The target is a DNA-binding protein from Phycisphaerae, possibly a single domain of it: MIEENKKPLYLGAMARCLRVPATWLRAEADAGRIPHLRAGSALLFDPEVVERIVLDRLRESSTRTKGGDE

The starting binder is a nanobody, numbered sequentially along its chain: QVQLVESGGGPVEAGGSLRLSCAASGRTSDALFRAWFRQAPGKEREFLSVLSNPRNLASIADSVKGRFTMSRDPAKITVYLQMNGLKPEDTAVYYCAAAHNIPNLGGSPLEAIDDWGQGTQVTVSS

Predicted structure:
Amino acid sequence: MIEENKKPLYLGAMARCLRVPATWLRAEADAGRIPHLRAGSALLFDPEVVERIVLDRLRESSTRTKGGDE
Amino acid sequence: QVQLVESGGGPVEAGGSLRLSCAASGRTSDALFRAWFRQAPGKEREFLSVLSNPRNLASIADSVKGRFTMSRDPAKITVYLQMNGLKPEDTAVYYCAAAHNIPNLGGSPLEAIDDWGQGTQVTVSS
């Protein structure tokens, strides 16, 4: 096998794939904005699910002209 | 010095179709996201579509869903925007874009774009 199929990623690896700080990703997960599984003190992420969420955020934010409300 | 080059724009009659191409060069070819935007005269730049690398997940603005489709060639260096059922209100400069990162904070996701093309004009006549 030359390449593995999709597998869950721990926090650090998931953050590297998204090219974001791991502290940001943990905050999003802790707030419930990014789905994850807890395995003891570790968080596990499905890369496709997380990537879909990020894409949808980009679309939603780009289609709303916000005046700073969040 | 431009890392993204759009082509395929031009005049087209209402109801017609165009396919825009965006070639990437250098490090931009491995960007995390590739996207299309447009800007009509006197308006802000409008998001149209985004495609993820390498999973090719797509998200398309509701305003053009069903008419516009984004795709990428197998070599992953060129992305396309297929535009069908064109209307005069689609007249704009169309930009392709690339993002190497996503926003860390609650700023506009548009601020995640690192590279912009020069734009290609699409003019839809009635």

All structures and binding effects here were computed rather than measured, and may be mistaken.

## Ser59→Thr

Ser59 lay in CDR2 of the starting nanobody, which could not be placed reliably on the target, so its contacts were unknown. With Ser59→Thr, predicted binding was about the same. The extra methyl group left the binding mode unresolved, and the starting design remained the parent, the design on which the next mutant was built.

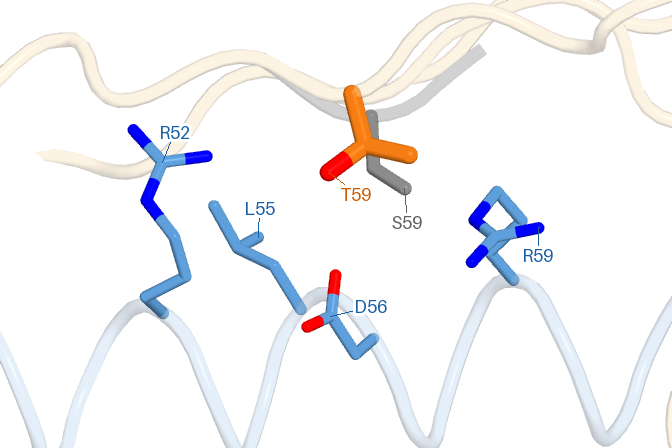
Ser59→Thr with target Arg52, Leu55, Asp56 and Arg59, showing the old side chain in gray, the new one in orange and target residues in blue. Only one of the repeated predictions is pictured each time, with dashes for its possible hydrogen bonds; the text follows the consensus of the predictions, so the two can differ.

## Asn104→Leu

Asn104, in CDR3, likewise had no assignable partners. The Asn104→Leu mutant was predicted to bind far more tightly and became the parent. Leucine settled against target Val20, Pro21 and Trp24, with its backbone hydrogen-bonded to Trp24. This nonpolar patch, where a loop meets a helix, probably suited a hydrocarbon side chain better than an amide that is costly to strip of water.

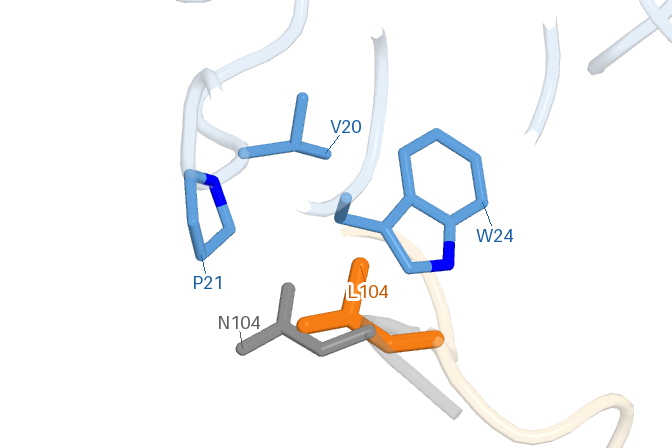
Asn104→Leu with target Val20, Pro21 and Trp24.

## Ile102→Met

Ile102, also in CDR3, touched target Val20, Trp24 and Val54. Ile102→Met gave a predicted loss and was dropped. Methionine kept the valines but missed Trp24, and binder Glu46 lost contact with target Lys66. In this parent, the more flexible side chain may have filled the hydrophobic site less well.

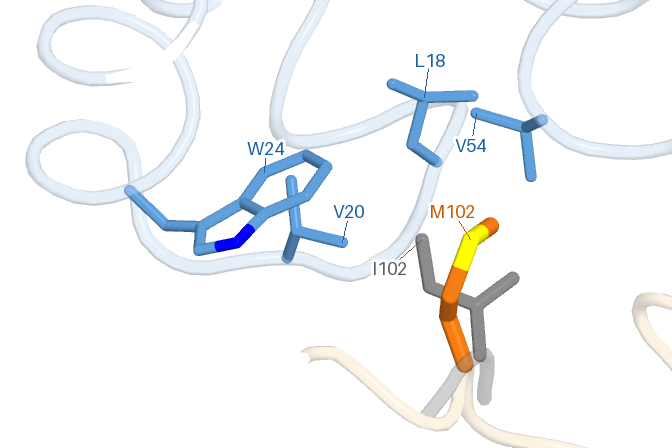
Ile102→Met with target Leu18, Val20, Trp24 and Val54.

## Ser59→Tyr

In the parent, binder Ser59 rested against target Leu55 and Arg59 and hydrogen-bonded to Asp56 and Arg59. Ser59→Tyr was predicted to destabilize the complex severely, and was discarded. The mutant had no dependable binding mode. A large ring probably could not fit where serine's small hydroxyl had reached the helix.

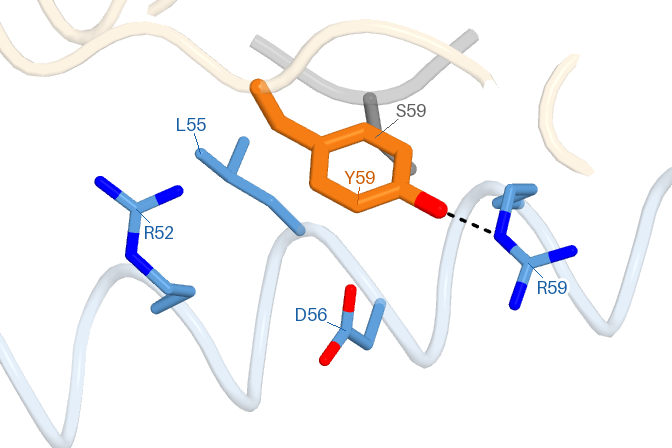
Ser59→Tyr with target Arg52, Leu55, Asp56 and Arg59.

## Leu104→Phe

Binder Leu104 covered target Val20, Pro21 and Trp24. With Leu104→Phe, the nanobody was predicted to bind more weakly, so leucine stayed. Phenylalanine made no lasting contact, and binder Ile102 lost Trp24, although binder Asp62 gained a salt bridge to target Arg59. The patch apparently needed the right shape as well as hydrophobicity.

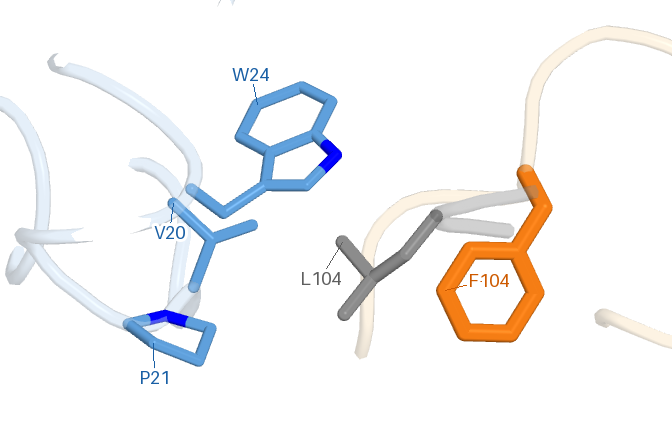
Leu104→Phe with target Val20, Pro21 and Trp24.

## Pro109→Phe

Pro109, in CDR3, lay against the target's helical Leu58, Ser61 and Ser62. Pro109→Phe brought a predicted gain and was carried forward. Phenylalanine touched Leu58 and made a backbone hydrogen bond to Ser61, while binder Gly107 lost its own bond to that serine. Binder Leu32 gained target Leu18, and binder Glu46 lost target Lys66. The ring may have covered Leu58 better, and removing proline freed a backbone NH, though these mixed changes did not settle the cause.

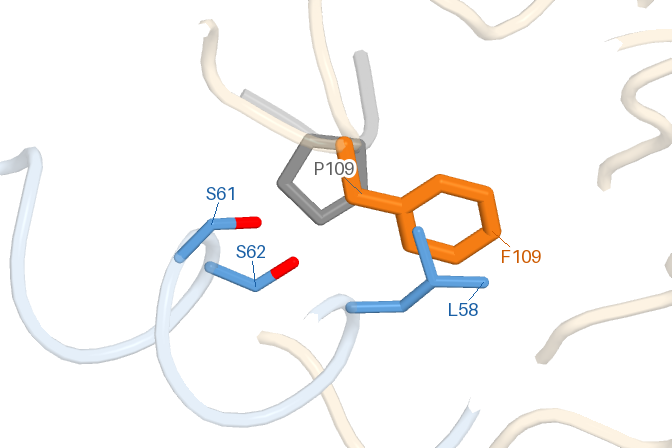
Pro109→Phe with target Leu58, Ser61 and Ser62.

## Leu32→Asn

Leu32, in CDR1, contacted target Leu18 and Arg19. Leu32→Asn was predicted to be harmless but no help, and the parent was kept. Asparagine still touched Arg19 and hydrogen-bonded to the backbone of target Cys17. Binder Pro54 gained target Cys17 and Glu51, and binder Ile102 gained target Leu58. These additions may have offset the lost Leu18 contact.

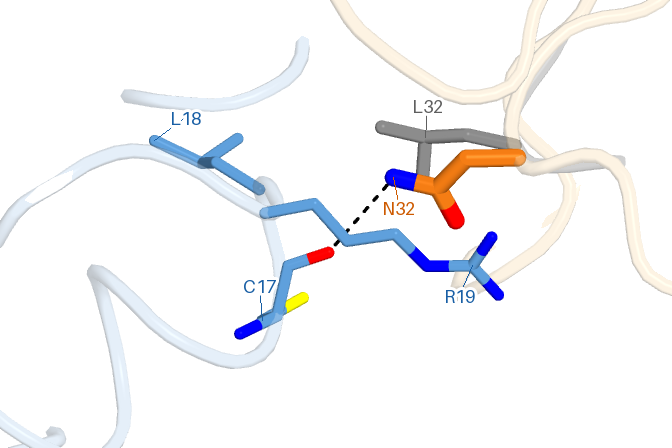
Leu32→Asn with target Cys17, Leu18 and Arg19.

## Pro103→Ser + Phe109→Asp

Both CDR3 residues leaned on target Leu58, and binder Phe109 also bonded through its backbone to target Ser61. Pro103→Ser + Phe109→Asp produced a large predicted loss, and neither replacement was kept. The nanobody could no longer be positioned with certainty. Polar side chains probably made poor cover for Leu58, but the separate effects were unknown.

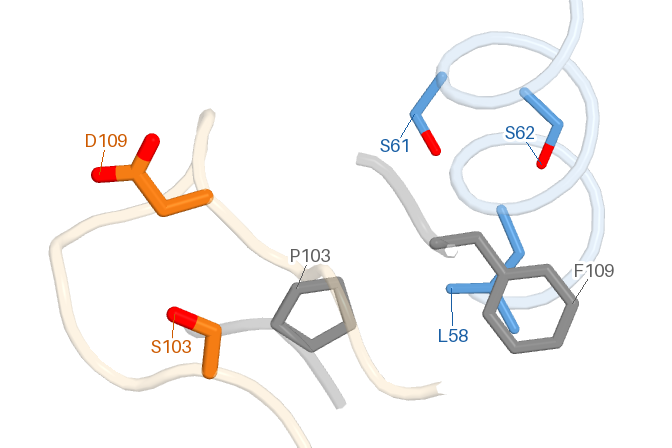
Pro103→Ser + Phe109→Asp laid onto the parent's pose, with target Leu58, Ser61 and Ser62.

## Phe33→Leu + Ser59→Phe

Phe33, in CDR1, sat on target Val54, Leu55 and Leu58, while binder Ser59 touched target Leu55 and hydrogen-bonded to Asp56 and Arg59. The Phe33→Leu + Ser59→Phe mutant was predicted to bind far more weakly and was set aside. No reliable arrangement emerged. A ring at binder position 59 echoed the tyrosine result, so crowding was plausible, but shrinking Phe33 could also have contributed.

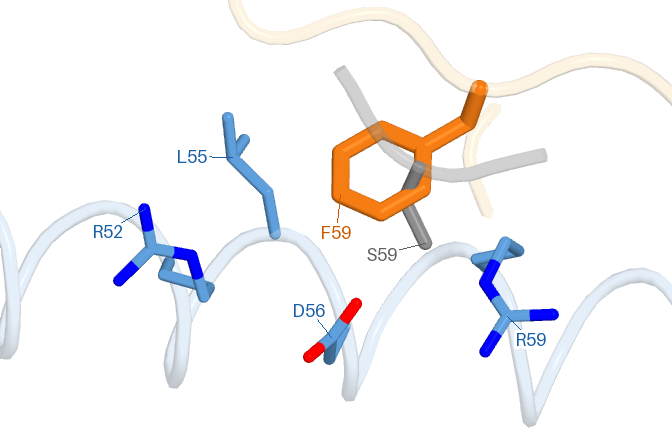
Ser59→Phe with target Arg52, Leu55, Asp56 and Arg59.

## Ser52→Lys + His100→Gln

Ser52, in CDR2, hydrogen-bonded to target Glu51 and touched Leu55, while His100, in CDR3, only grazed target Arg19. Ser52→Lys + His100→Gln left predicted binding essentially unchanged and was not adopted. Lysine formed a salt bridge with Glu51 and a hydrogen bond to the target's Cys17 backbone, and glutamine hydrogen-bonded to Arg19. However, binder Asp30 lost its salt bridge to Arg19, and binder Arg55 traded packing against target Pro47 and Glu51 for Glu48. The new interactions seemed largely to displace old ones.

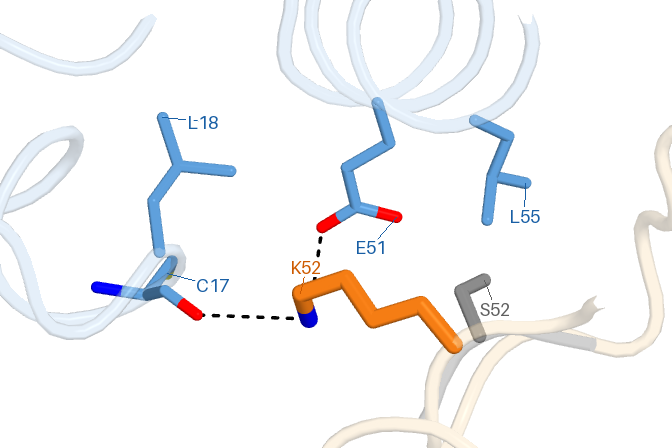
Ser52→Lys with target Cys17, Leu18, Glu51 and Leu55.

## Arg55→Ser

Arg55, in CDR2, lay along target Pro47 and Glu51, salt-bridged to Glu51 and hydrogen-bonded to the Asn5 backbone. Arg55→Ser was predicted to be neutral, and arginine was retained. Serine made only a hydrogen bond to Glu51, and binder Leu57 lost contact with that glutamate. Arginine's interactions may have been worth little after the cost of desolvating and immobilizing its long side chain.

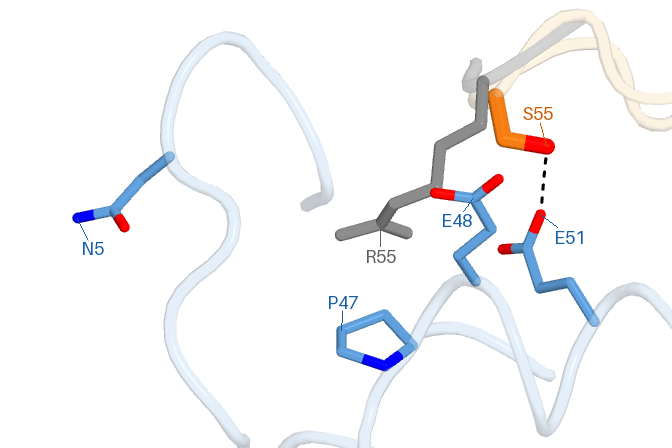
Arg55→Ser with target Asn5, Pro47, Glu48 and Glu51.

## His100→Trp

Binder His100 made only glancing contact with target Arg19. His100→Trp yielded neither a predicted gain nor a loss, so the parent stood. Tryptophan lay against Arg19, binder Pro54 gained target Cys17 and Glu51, and binder Arg55 added a backbone hydrogen bond to Glu51. Aromatic rings often pair well with arginine, but this loop residue may have been too exposed to reward it.

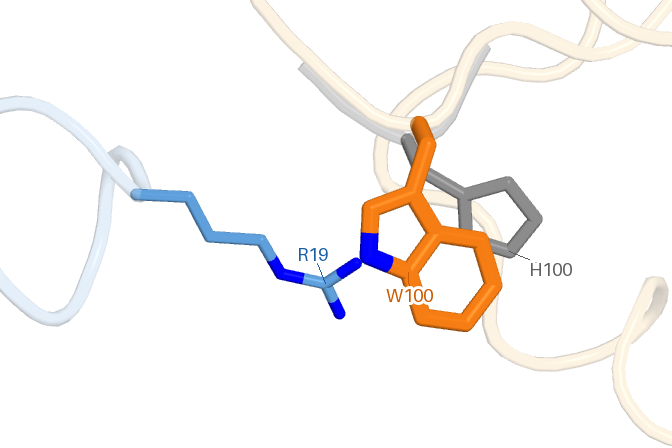
His100→Trp with target Arg19.

## Ala58→Gly

Ala58, in CDR2, hydrogen-bonded through its backbone to target Arg52. Predicted binding held about steady with Ala58→Gly, which was not taken forward. Glycine merely brushed target Leu55, and the bonds to Arg52 and between binder Ser59 and target Asp56 disappeared. Neither bond seemed essential.

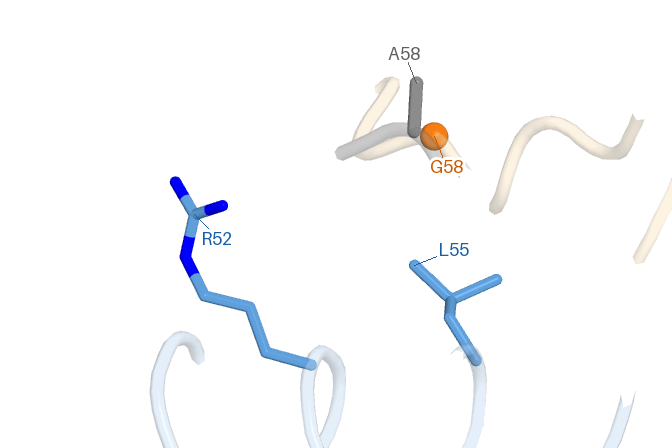
Ala58→Gly with target Arg52 and Leu55.

## Asn101→Ser

Asn101, in CDR3, was just within reach of target Arg19. Asn101→Ser was predicted to make little difference, and the parent was unchanged. Serine had no persistent target partner, suggesting that this position contributed little directly.

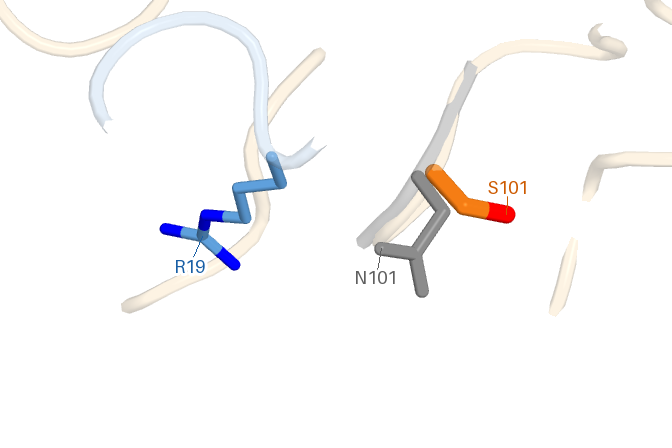
Asn101→Ser with target Arg19.

## Pro103→Phe

Binder Pro103 rested on target Leu58. Pro103→Phe was predicted to be harmful, and proline was kept. Phenylalanine found no stable contact. In CDR2, Pro54 gained target Cys17 and Glu51, while Arg55 took over target Glu48 from Leu57. Proline's compact, rigid ring may have both fitted Leu58 and held CDR3 in shape.

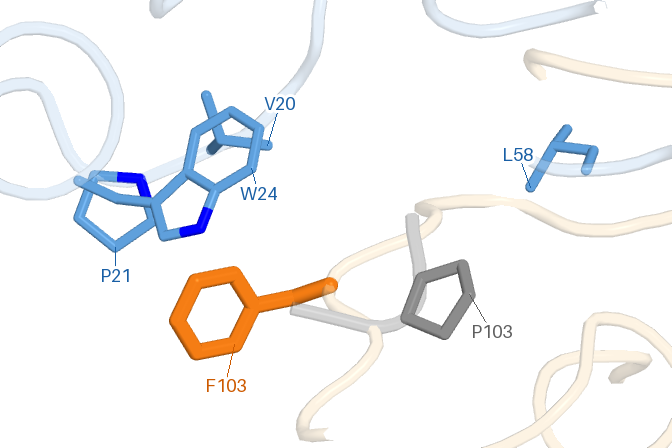
Pro103→Phe with target Val20, Pro21, Trp24 and Leu58.

## Ala31→Lys

Ala31, in CDR1, had slight contact with target Arg19. Ala31→Lys was predicted to destabilize the complex and was dropped. Lysine remained at the margin of Arg19, which gained interactions with binder Ser29 and His100 but lost its salt bridge to binder Asp30. Placing a positive charge beside the arginine was probably unfavorable.

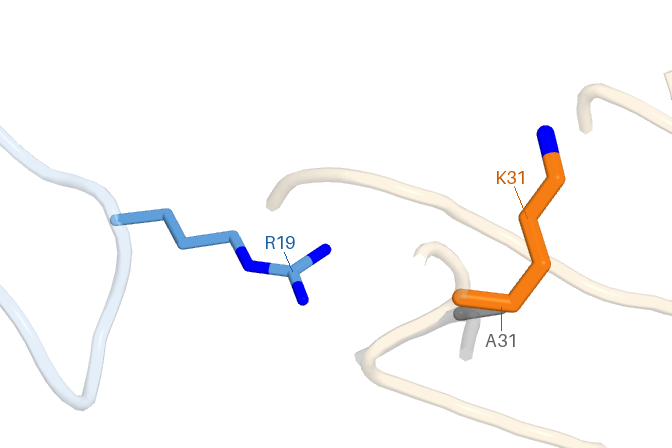
Ala31→Lys with target Arg19.

## Leu51→Tyr

Leu51, in CDR2, scarcely reached target Leu55. The Leu51→Tyr mutant was predicted to bind more weakly and was not kept. Tyrosine was just as marginal, so the contacts did not explain the loss. The larger ring may have disturbed the nanobody's own packing.

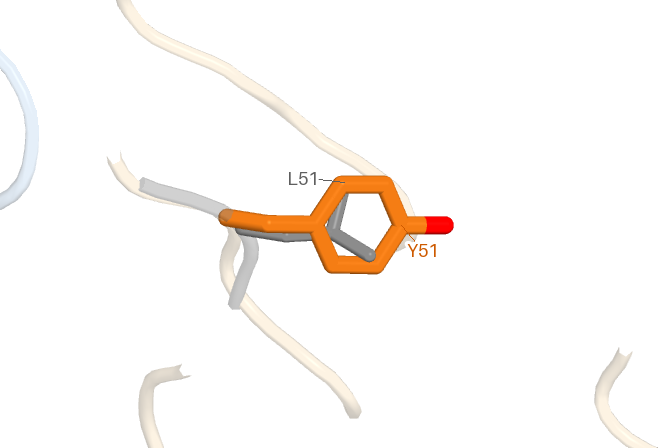
Leu51→Tyr, with no target residue close enough to be drawn.

## Asn101→Ser + Ile102→Met

Binder Asn101 skimmed target Arg19, and binder Ile102 in this parent touched target Leu18, Val20 and Val54. Together, Asn101→Ser + Ile102→Met were predicted to stabilize the complex, and the mutant became the parent. Serine had no steady partner, while methionine kept both valines and exchanged Leu18 for Trp24.

Serine alone had been neutral in the predictions, and methionine alone had been harmful in the earlier parent, where it missed Trp24. Reaching that ring may have made the difference, but whether Ser101 or the intervening Phe109 enabled it was unresolved.

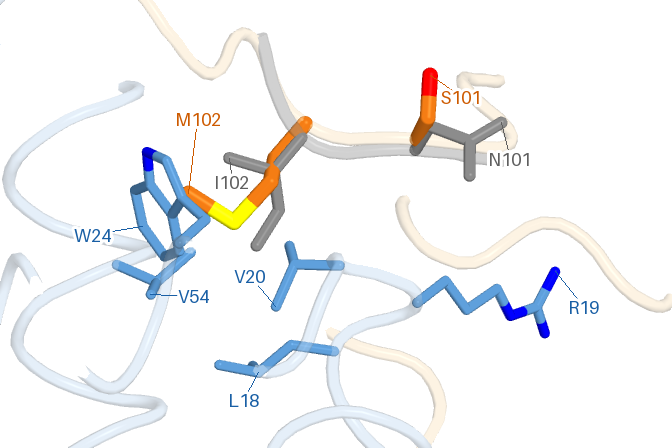
Asn101→Ser + Ile102→Met with target Leu18, Arg19, Val20, Trp24 and Val54.

## Leu32→Asn + His100→Asp

Binder Leu32 lay against target Arg19, which binder His100 touched only lightly. Leu32→Asn + His100→Asp resulted in a predicted loss, so the parent was retained. Asparagine again touched Arg19 and bonded to the target's Cys17 backbone. Aspartate salt-bridged to Arg19 and binder Ser101 bonded to that arginine's backbone, but binder Pro103 lost target Leu58. The polar gains may have come at the expense of CDR3 packing. Asn32 had been tolerated in the previous parent, which cast suspicion on Asp100 without isolating it.

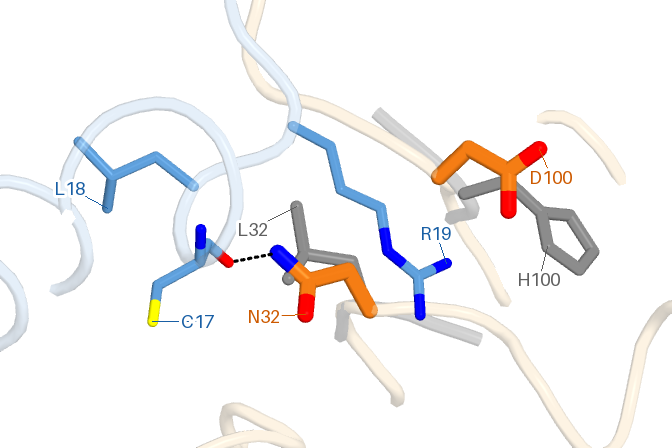
Leu32→Asn + His100→Asp with target Cys17, Leu18 and Arg19.

## The resulting nanobody

The best design carried Asn101→Ser + Ile102→Met + Asn104→Leu + Pro109→Phe, all in CDR3. It was predicted to bind far more tightly than the starting nanobody, through a confidently modelled interface: QVQLVESGGGPVEAGGSLRLSCAASGRTSDALFRAWFRQAPGKEREFLSVLSNPRNLASIADSVKGRFTMSRDPAKITVYLQMNGLKPEDTAVYYCAAAHSMPLLGGSFLEAIDDWGQGTQVTVSS

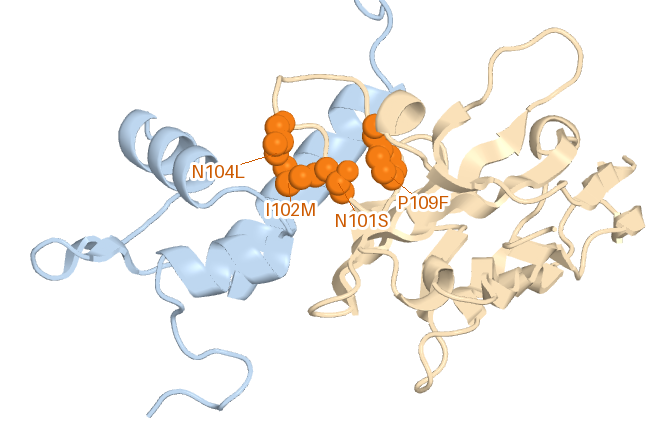
The whole final complex, with the target in pale blue, the binder in pale orange and the side chains that differ from the start as orange spheres.

## What the target wants from a binder

The predictions favored well-fitted nonpolar side chains on two adjoining surfaces. On target Val20, Pro21 and Trp24, the key was leucine at binder position 104, supported by Met102 when that side chain could reach Trp24. The target helix bearing Val54, Leu55 and Leu58 was covered by binder Phe33, Met102, Pro103 and Phe109, with Phe109 preferred over proline.

Around this core, the models favored a small side chain at binder position 59, where serine hydrogen-bonded to target Asp56 and Arg59. Binder Asp30 paired with target Arg19, and binder Ser52 and Arg55 with target Glu51. These polar regions tolerated several replacements, but new hydrogen bonds or salt bridges there brought no predicted gain.

The predictions argued against aromatic rings at binder positions 51, 59, 103 and 104, lysine at 31 near target Arg19, and making 103 and 109 polar together. Above all, they favored preserving the hydrophobic fit of CDR3 over adding polar contacts around it.